Design review of an antibody Fv against a spore coat protein U/FanG domain

The target is a bacterial spore coat protein U/FanG domain-containing protein, and the sequence may be just one domain of it. The site considered here spans several strands and nearby loops, where small and polar residues mix with a few hydrophobic ones.

Target sequence: MVRRFNIGSALLVAGSLFASVATPMAAMASTASSNLSVSASVSPSCTISTSALSFGSYDPVSANTSLALNGTGSVTTTCTNGASATIILDQGSNPSGGSSNAAPLRMMSNGSGNNLSYALYQDSARTTTWGNTAGTGLGVIGSGTSQTNTIYGSIAGGQNVPVGNYSDTVVATISF

Starting design: VH: EVQLVESGGGLVQPGKSLKLSCEASGFTISDYLMHWVRQAPGRGLESVAYIFENGSFTKYADAVKGRFTVSRDNAKNLLFLQMNILKSEDTAMYYCARFSGGLDYWGQGTMVTVSS VL: DIQMTQSPSSLPASLGDRVTINCQASQDINNLLNWYQQKPGKAPKLLIYYANKLADGVPSRFSGSGSGRDSSFTISSLESEDIGSYYCQQTNRLPVTFGPGTKLEIK

Predicted starting complex, target first:
């Protein structure tokens, strides 16, 4: 049982003397409120980095007369959670004649006019070329965390090139 | 309420075409990657096709590549799957699904039966 | 494409059992693995995303773990409504791919 206490008034009956007894009234507290709208937006954003692909030694006279030399590198991306993106690889600095963004013909160079053809693939079976167009790139969906994807490389056997060091530079781009 | 409703399934002879539709409501389809998934009777789930939010990228399962085309009409909140040169192995329930980290909303599916 | 496998393919279990389903990818998928439940005659339902995060409204008896190539899904105490098929899915690379499924049956 909840009891309410009310403070009553005291009356004075005598002369000009007044003792004012203020009865405190239990006031219901008045409140007013309004909603504050707070908002933010999150836009798609991606970062990209690579680790080198090194084939090692290519021996067209013995080990690689007919057998391809395979290698791997990687691309690491971090995209905003839910962002759709495509990773593309350009034709390199030494493209062969007839190379295109959709069907790259990549070559490494020794810097002296000699070239060693190689290919970059999206899959370990090396059947899907990694190209420089949306349709030939690798699609990814961001998770907000780092995602690493392997670049599969191959140097076809039987390329009779002079002794030396062969290199190329391929630009990896993430489009979002 | 988020809802996906597939339509356009049915019985069709091999070599013919069908176009499936998926109508989205309760969300704006242009904010999401959309997906077609199929399931042959008594079999597992198979990814068929998917399309980026703006339609800029599409990808297909090997079994349907060159025969199926996914498209979207973001203004009308619609997703489509054009299926050409249908084969008996295309017989399946076809689901439309929304992607957000995973396929978080699915339609009830539309059945496609390819039979002589 | 990334190939997914699941084991076991069929799993009879008793109510109250702890159930574990394994999934393996053909290559590293980081933690980008999802789990789906499909009850007979129904569309699939997302249970777990990013290897170990519960989807909204999913009971806490469901859990997932894993990274790299190997992932697992666990039901801590099997309930009768858990009958159905369970699929893993990788989302590390497009196209996303599903495992072949595990059929869970109550003895």
């Amino acid at each position: 049982m909840v009891r309410r206490f009310n403070i009553g008034s005291a009356l004075l009956v005598a002369g000009s003397l007044f003792a004012s007894v203020a009865t405190p009234m239990a006031a219901m507290a008045s409140t007013a409120s309004s909603n504050l709208s707070v908002s933010a937006s999150v836009s798609p954003s991606c970062t990209i980095s690579t680790s080198a692909l090194s084939f090692g030694s290519y021996d067209p006279v013995s080990a690689n007369t007919s057998l391809a030399l395979n290698g791997t590198g990687s691309v690491t991306t971090t995209c905003t959670n839910g962002a759709s993106a495509t990773i593309i690889l350009d034709q390199g600095s030494n493209p062969s004649g007839g190379s295109s963004n959709a069907a790259p013909l990549r070559m490494m160079s020794n810097g002296s006019g000699n070239n060693l053809s190689y290919a970059l693939y999206q899959d370990s079976a090396r059947t899907t070329t990694w190209g420089n167009t949306a349709g030939t790139g690798l699609g990814v969906i961001g998770s907000g965390t780092s995602q690493t994807n392997t670049i599969y490389g191959s140097i076809a056997g039987g390329q009779n090139v002079p002794v030396g060091n062969y290199s190329d530079t391929v630009v990896a781009t993430i489009s979002f | 309420e988020v809802q996906l409703v597939e339509s356009g399934g049915g019985l069709v002879q091999p070599g013919k075409s069908l176009k499936l539709s998926c109508e989205a409501s309760g969300f704006t389809i242009s904010d999401y990657l959309m997906h077609w998934v199929r399931q042959a009777p008594g079999r597992g789930l198979e990814s068929v096709a998917y399309i980026f939010e703006n339609g800029s990228f599409t990808k297909y399962a090997d079994a349907v590549k060159g025969r199926f085309t996914v498209s979207r009409d973001n203004a009308k909140n619609l997703l489509f799957l054009q299926m050409n040169i249908l084969k008996s192995e295309d017989t399946a329930m076809y689901y439309c699904a929304r992607f957000s980290g995973g396929l978080d909303y699915w339609g009830q599916g539309t059945m496609v039966t390819v039979s002589s | 494409d990334i190939q997914m496998t699941q084991s076991p393919s069929s799993l009879p279990a008793s109510l109250g059992d702890r159930v574990t389903i394994n999934c393996q990818a053909s290559q590293d998928i980081n933690n980008l693995l999802n789990w789906y439940q499909q009850k007979p005659g129904k569309a699939p339902k997302l249970l777990i995303y990013y290897a170990n995060k519960l989807a909204d409204g999913v009971p806490s008896r469901f859990s997932g773990s894993g990274s790299g190539r190997d992932s697992s899904f666990t039901i801590s105490s099997l309930e009768s409504e858990d009958i159905g098929s369970y699929y893993c899915q990788q989302t590390n690379r497009l196209p996303v791919t599903f495992g072949p499924g595990t059929k869970l049956e109550i003895k």

Numbering runs sequentially along each chain. All structures and outcomes here come from computation, and none is an experimental measurement. Each trial modifies the running best, initially the starting design, which has no reliable placement on the target.

Trial 1 combines heavy-chain L33→W and F57→Q with light-chain R93→Y and L94→Y, and scores below the starting design. The replacements add aromatic bulk to CDR-H1 and CDR-L3 and remove it from CDR-H2. Neither design docks convincingly, so contacts cannot explain the drop.

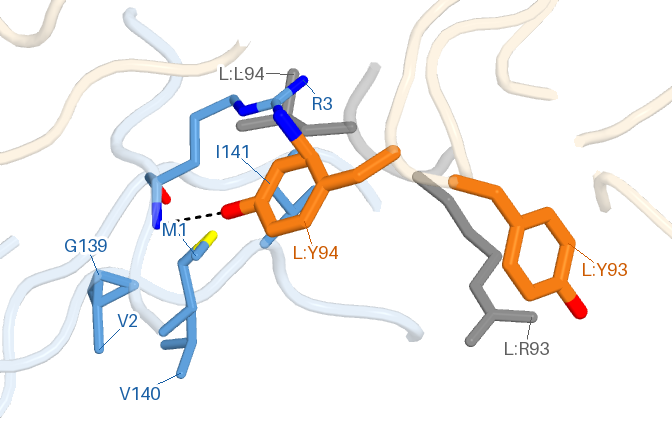
Light-chain R93→Y and L94→Y near target M1, V2, R3 and G139 to I141, with the old binder laid onto the new pose, old side chains gray, new ones orange and target residues blue. Each close-up shows one of several predicted models, with close polar atoms joined by dashes; the text counts only contacts that most of the models share.

Trial 2 pairs heavy-chain F99→D with light-chain L94→E, and predicted binding is reduced. Acids replace hydrophobic residues in CDR-H3 and CDR-L3, which may remove useful packing surface, but the placement remains uncertain.

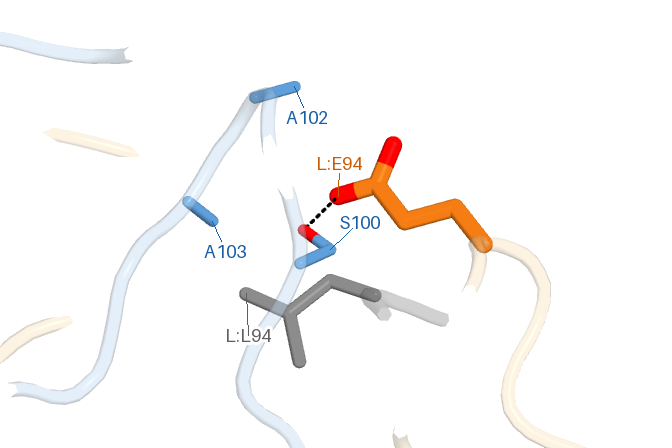
Light-chain L94→E near target S100, A102 and A103, with the old binder laid onto the new pose.

Trial 3, heavy-chain F52→Y, leaves predicted binding about the same. The extra hydroxyl in CDR-H2 does not settle the pose and is not kept.

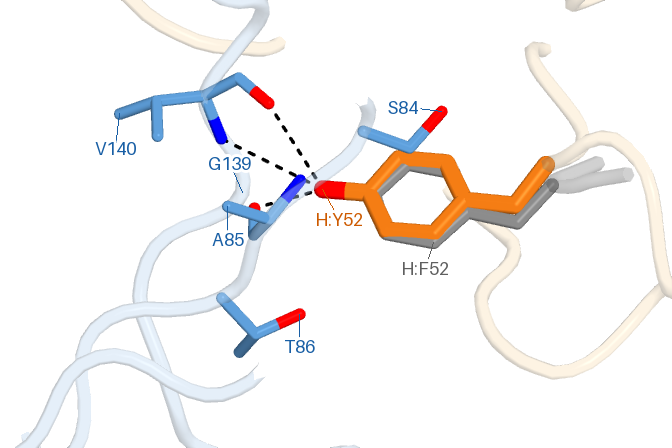
Heavy-chain F52→Y with target S84, A85, T86, G139 and V140.

In trial 4, heavy-chain L33→T is computed to be unfavorable. This CDR-H1 side chain becomes smaller and more polar, but there are no dependable contacts to interpret.

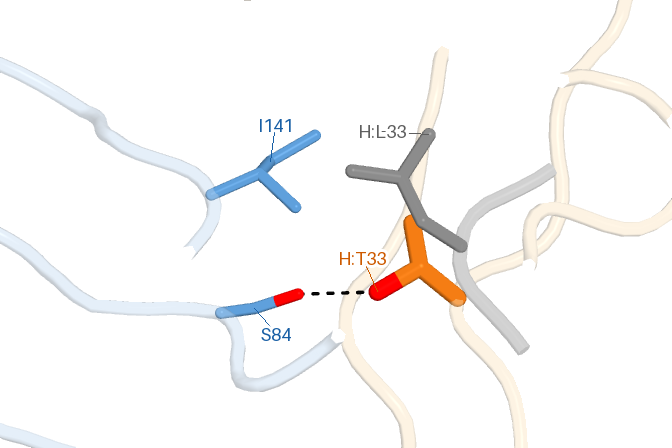
Heavy-chain L33→T with target S84 and I141.

Trial 5, light-chain L32→Y, scores below the running best. With a larger, aromatic residue in CDR-L1, the binding geometry is still unresolved, and the starting design stays.

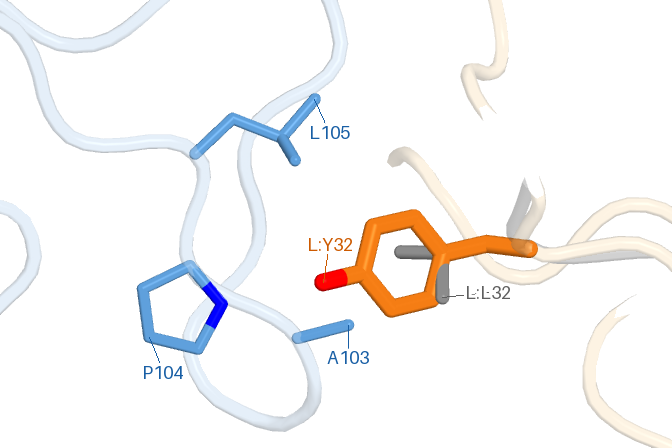
Light-chain L32→Y near target A103, P104 and L105, with the old binder laid onto the new pose.

Trial 6 makes heavy-chain G101→E, and the design is predicted to bind more tightly. A credible pose appears, in which this CDR-H3 glutamate lies against target N81 and hydrogen-bonds to it. Glycine has no side chain to offer, whereas a carboxylate can accept a bond from the asparagine amide, which probably helps anchor the loop. The replacement is carried forward.

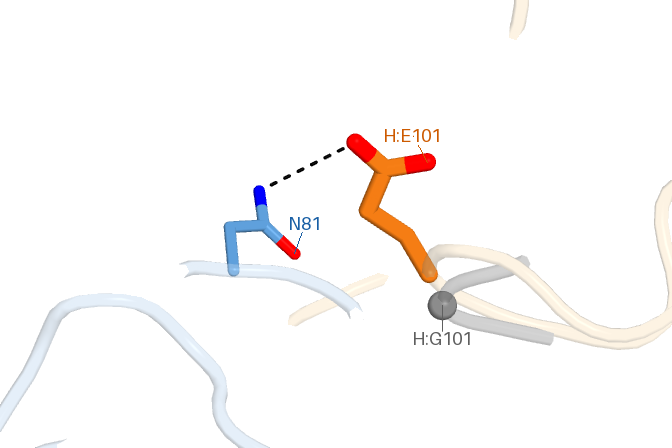
Heavy-chain G101→E with target N81.

Trial 7 combines heavy-chain F52→R with light-chain N92→Y and scores far below the running best. Beforehand, heavy-chain F52 rests on target S84 and A85, and the backbone of light-chain N92 bonds to target Q147. Afterward, the Fv cannot be placed reliably. A charge on that small packing patch or crowding in CDR-L3 could be responsible.

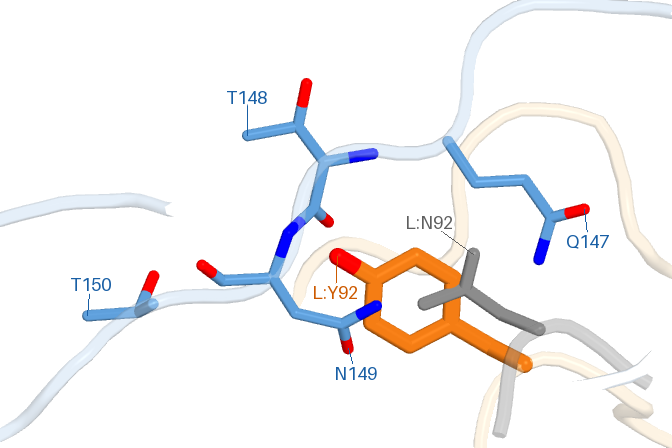
Light-chain N92→Y near target Q147 to T150, with the variant laid onto the earlier design's pose.

With light-chain L32→N in trial 8, predicted binding is sharply reduced. The leucine sits against target S143 and Q147, and with asparagine the pose becomes uncertain. The two side chains are similar in size, so nonpolar packing seems to matter here even though the target partners are polar.

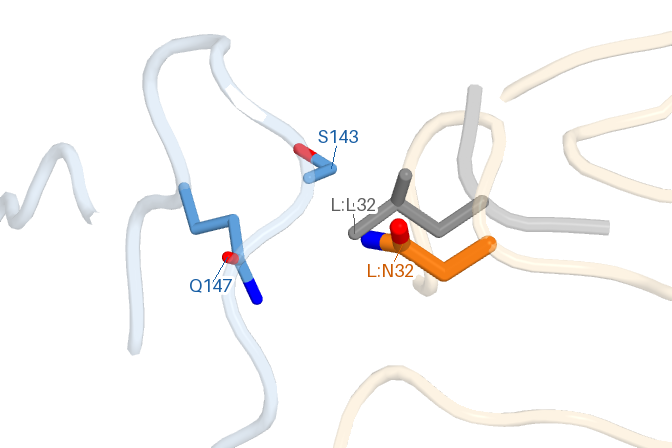
Light-chain L32→N with target S143 and Q147.

Trial 9, heavy-chain F57→V, is computed to be favorable and is kept. The CDR-H2 phenylalanine presses against target A134, while valine only grazes target T86 and A134. Less contact does not itself explain a gain, though the ring may be too bulky for this spot.

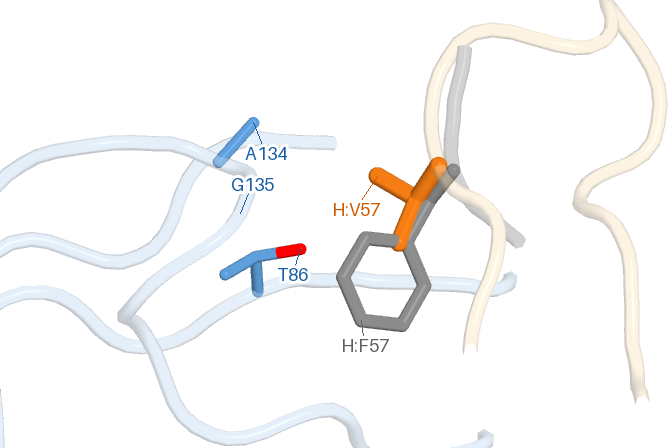
Heavy-chain F57→V with target T86, A134 and G135.

Trial 10 joins heavy-chain Y50→H and F99→Y, and predicted binding is improved. Heavy-chain position 50, in CDR-H2, has no persistent target contact in either form, and both rings at heavy-chain position 99 lie on target I141. The differences appear elsewhere. Heavy-chain K59 gains a hydrogen bond to the target A134 backbone, light-chain N30 to the target T148 backbone, and light-chain N92 to target Q147. Light-chain L32 and L94 lose their packing against target S143 and V140, respectively. This suggests a small reseating of the Fv that cannot be credited to either replacement alone. Both are carried forward.

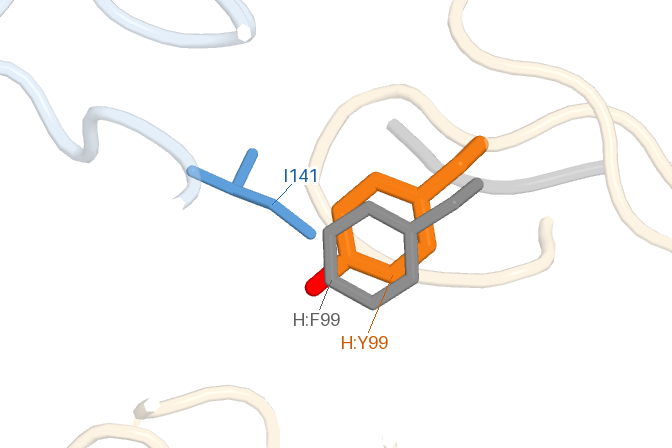
Heavy-chain F99→Y with target I141.

Trial 11 makes heavy-chain E53→P, V57→N and E101→G with light-chain N92→K, and the design is predicted to bind far more weakly. No trustworthy pose remains. The replacements remove the side chains linking heavy-chain E53 to target S84, heavy-chain E101 to target N81, and light-chain N92 to target Q147 and N149, along with the glancing heavy-chain V57. Reversing trial 6 probably contributes, and proline may also distort CDR-H2.

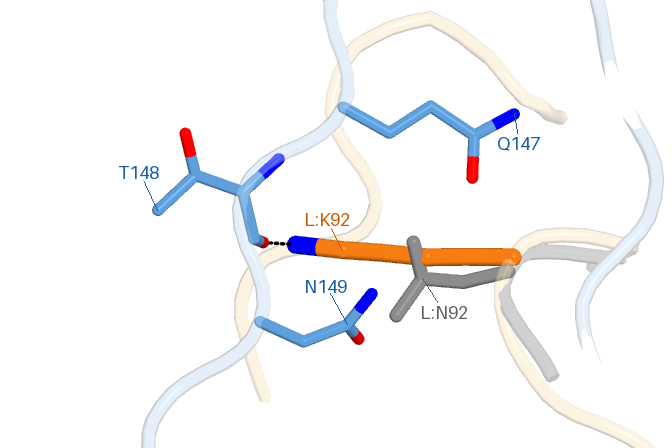
Light-chain N92→K with target Q147, T148 and N149.

Trial 12, heavy-chain E53→Q, scores about level with the running best and is not kept. Glutamine preserves the hydrogen bond to the target S84 side chain, while its backbone partner shifts from target S84 to G82. The negative charge appears dispensable.

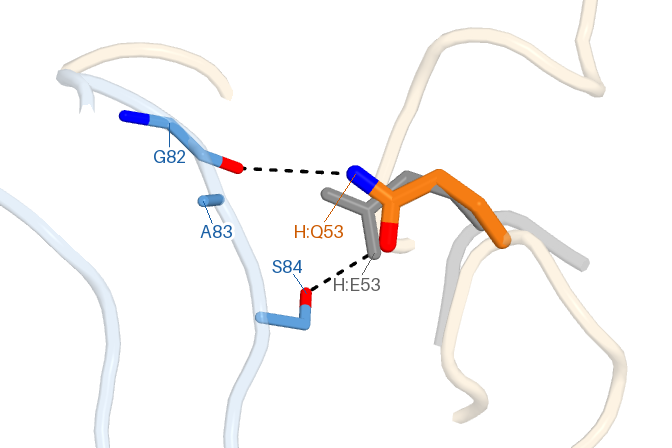
Heavy-chain E53→Q with target G82, A83 and S84.

Trial 13 combines heavy-chain L33→D and E53→R with light-chain Q27→G and L32→I, and scores above the running best. Heavy-chain position 33 trades packing on target I141 for a hydrogen bond to target S84, whose hydroxyl suits an aspartate. Heavy-chain position 53 gives up that serine and bonds to the target G82 backbone, where a carbonyl can accept from arginine.

Light-chain I32 keeps the leucine's contact with target Q147 and regains target S143. Light-chain G27 loses the glutamine's faint contacts with target Q122, D123, S124 and Y152. Next to it, light-chain D28 now lies against target N149 and bonds to the backbone and side chain of target T150, perhaps because glycine lets CDR-L1 relax. All four replacements are kept, with their separate contributions unknown.

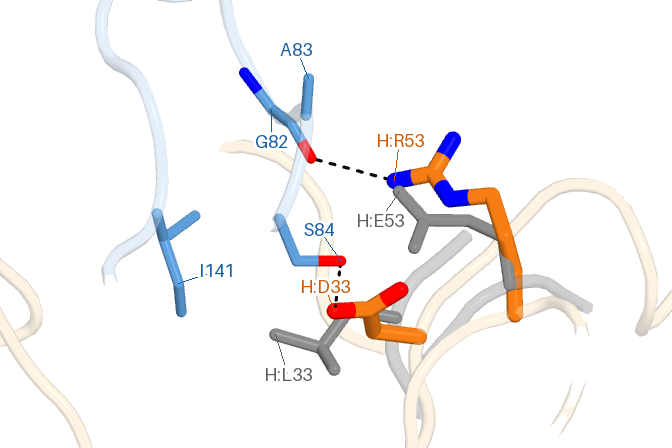
Heavy-chain E53→R and L33→D with target G82, A83, S84 and I141.

In trial 14, heavy-chain D33→H, F52→W, K59→E and Y99→V are together computed to be strongly unfavorable. Histidine still bonds to target S84 and also reaches the target G82 and S84 backbone, while tryptophan keeps the packing on target S84 and A85. The visible losses lie at the other positions. Glutamate forfeits the lysine's bonds to the target A134 and G137 backbone, as expected of a group that cannot donate to carbonyls, and valine scarcely reaches target I141. These losses are plausible causes, though neither is isolated.

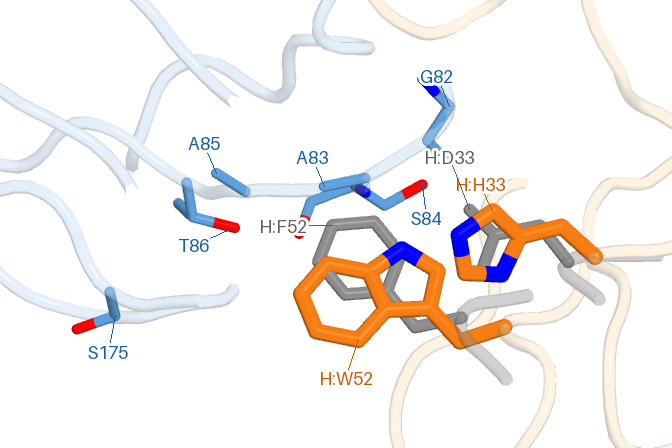
Heavy-chain F52→W and D33→H with target G82 to T86 and S175.

Trial 15 makes light-chain V96→L, which is predicted to bind more tightly and becomes the running best. Both side chains only brush target I141, so direct contact explains little. Heavy-chain K59 gains a bond to the target G135 backbone, while light-chain L94 stops packing against target I141. The larger CDR-L3 residue may act by adjusting how the loops sit.

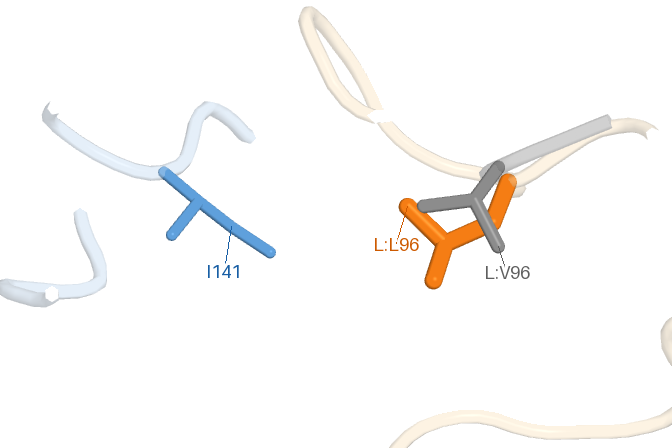
Light-chain V96→L with target I141.

Trial 16 pairs light-chain Y50→Q and R93→Y, and predicted binding is greatly reduced. In CDR-L2, glutamine keeps the bond to target N81 and the contact with target S143, adding a bond to the latter's backbone, but lacks the ring's packing on target N81. In CDR-L3, tyrosine stays on target L138 and exchanges the arginine's bond to the target Q122 backbone for packing and bonding with target N149. Light-chain L94 returns to target I141, but heavy-chain K59 loses target G135 and heavy-chain E101 loses target N81 altogether. Disruption around that asparagine is a likely explanation.

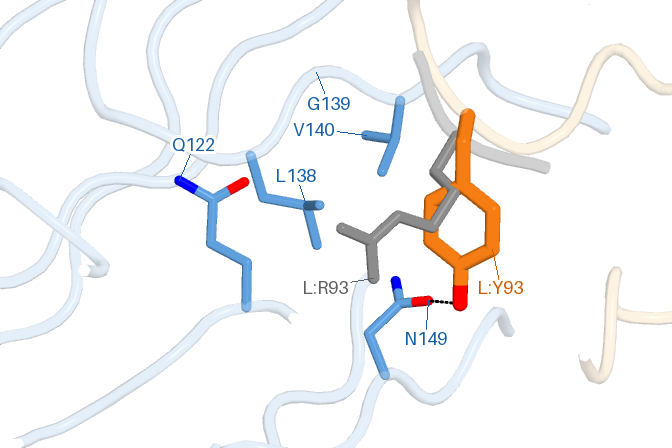
Light-chain R93→Y with target Q122, L138, G139, V140 and N149.

Trial 17, light-chain R93→S, leaves predicted binding essentially unchanged and is not kept. Serine retains contact with target L138 but drops the bond to the target Q122 backbone. That bond therefore seems expendable, and the fall in trial 16 more likely reflects the tyrosine's bulk, the loss of light-chain Y50, or both.

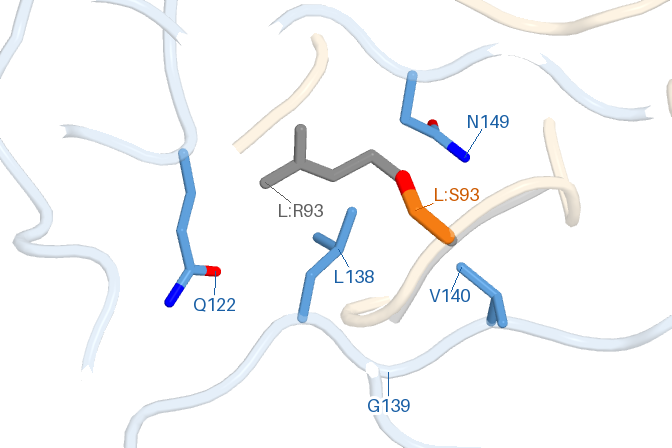
Light-chain R93→S with target Q122, L138, G139, V140 and N149.

The best design overall comes from trial 15. It carries heavy-chain L33→D, Y50→H, E53→R, F57→V, F99→Y and G101→E, with light-chain Q27→G, L32→I and V96→L. It scores far above the starting design, and its interface is predicted with confidence.

Final design: VH: EVQLVESGGGLVQPGKSLKLSCEASGFTISDYDMHWVRQAPGRGLESVAHIFRNGSVTKYADAVKGRFTVSRDNAKNLLFLQMNILKSEDTAMYYCARYSEGLDYWGQGTMVTVSS VL: DIQMTQSPSSLPASLGDRVTINCQASGDINNILNWYQQKPGKAPKLLIYYANKLADGVPSRFSGSGSGRDSSFTISSLESEDIGSYYCQQTNRLPLTFGPGTKLEIK

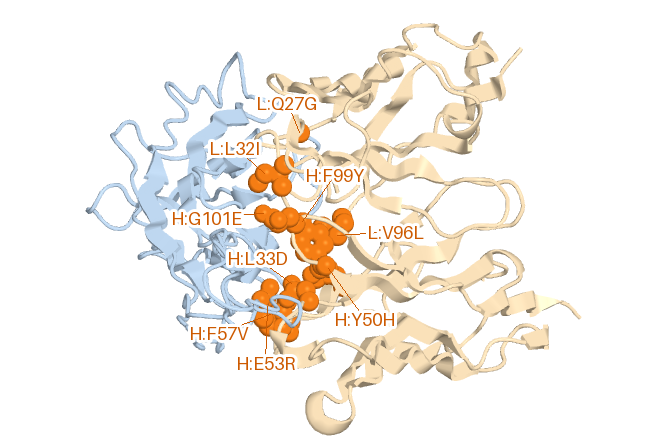
The whole final complex, with the target pale blue, the binder pale orange and side chains that differ from the start as orange spheres.

Against this target, the predictions favor a broad hydrogen-bond network supported by well-fitted packing. The clearest evidence, from single replacements, supports glutamate at heavy-chain 101 facing target N81, an aliphatic residue at light-chain 32 against target S143 and Q147, compact valine at heavy-chain 57, and leucine at light-chain 96.

Less directly, the predictions favor aromatic rings at heavy-chain 52 over target S84 and A85, heavy-chain 99 on target I141, and light-chain 50 beside target N81. Heavy-chain K59 and R53 supply donors for the target backbone, heavy-chain D33 engages target S84, and light-chain D28, N30 and N92 provide short polar partners along target Q147 to T150. Light-chain L94 pairs backbone to backbone with target G139. Charge appears optional at heavy-chain 53 and light-chain 93. The changes to avoid are asparagine at light-chain 32, glycine at heavy-chain 101, and combinations that strip those aromatic rings, reverse the charge at heavy-chain 59 or put a large side chain at light-chain 92.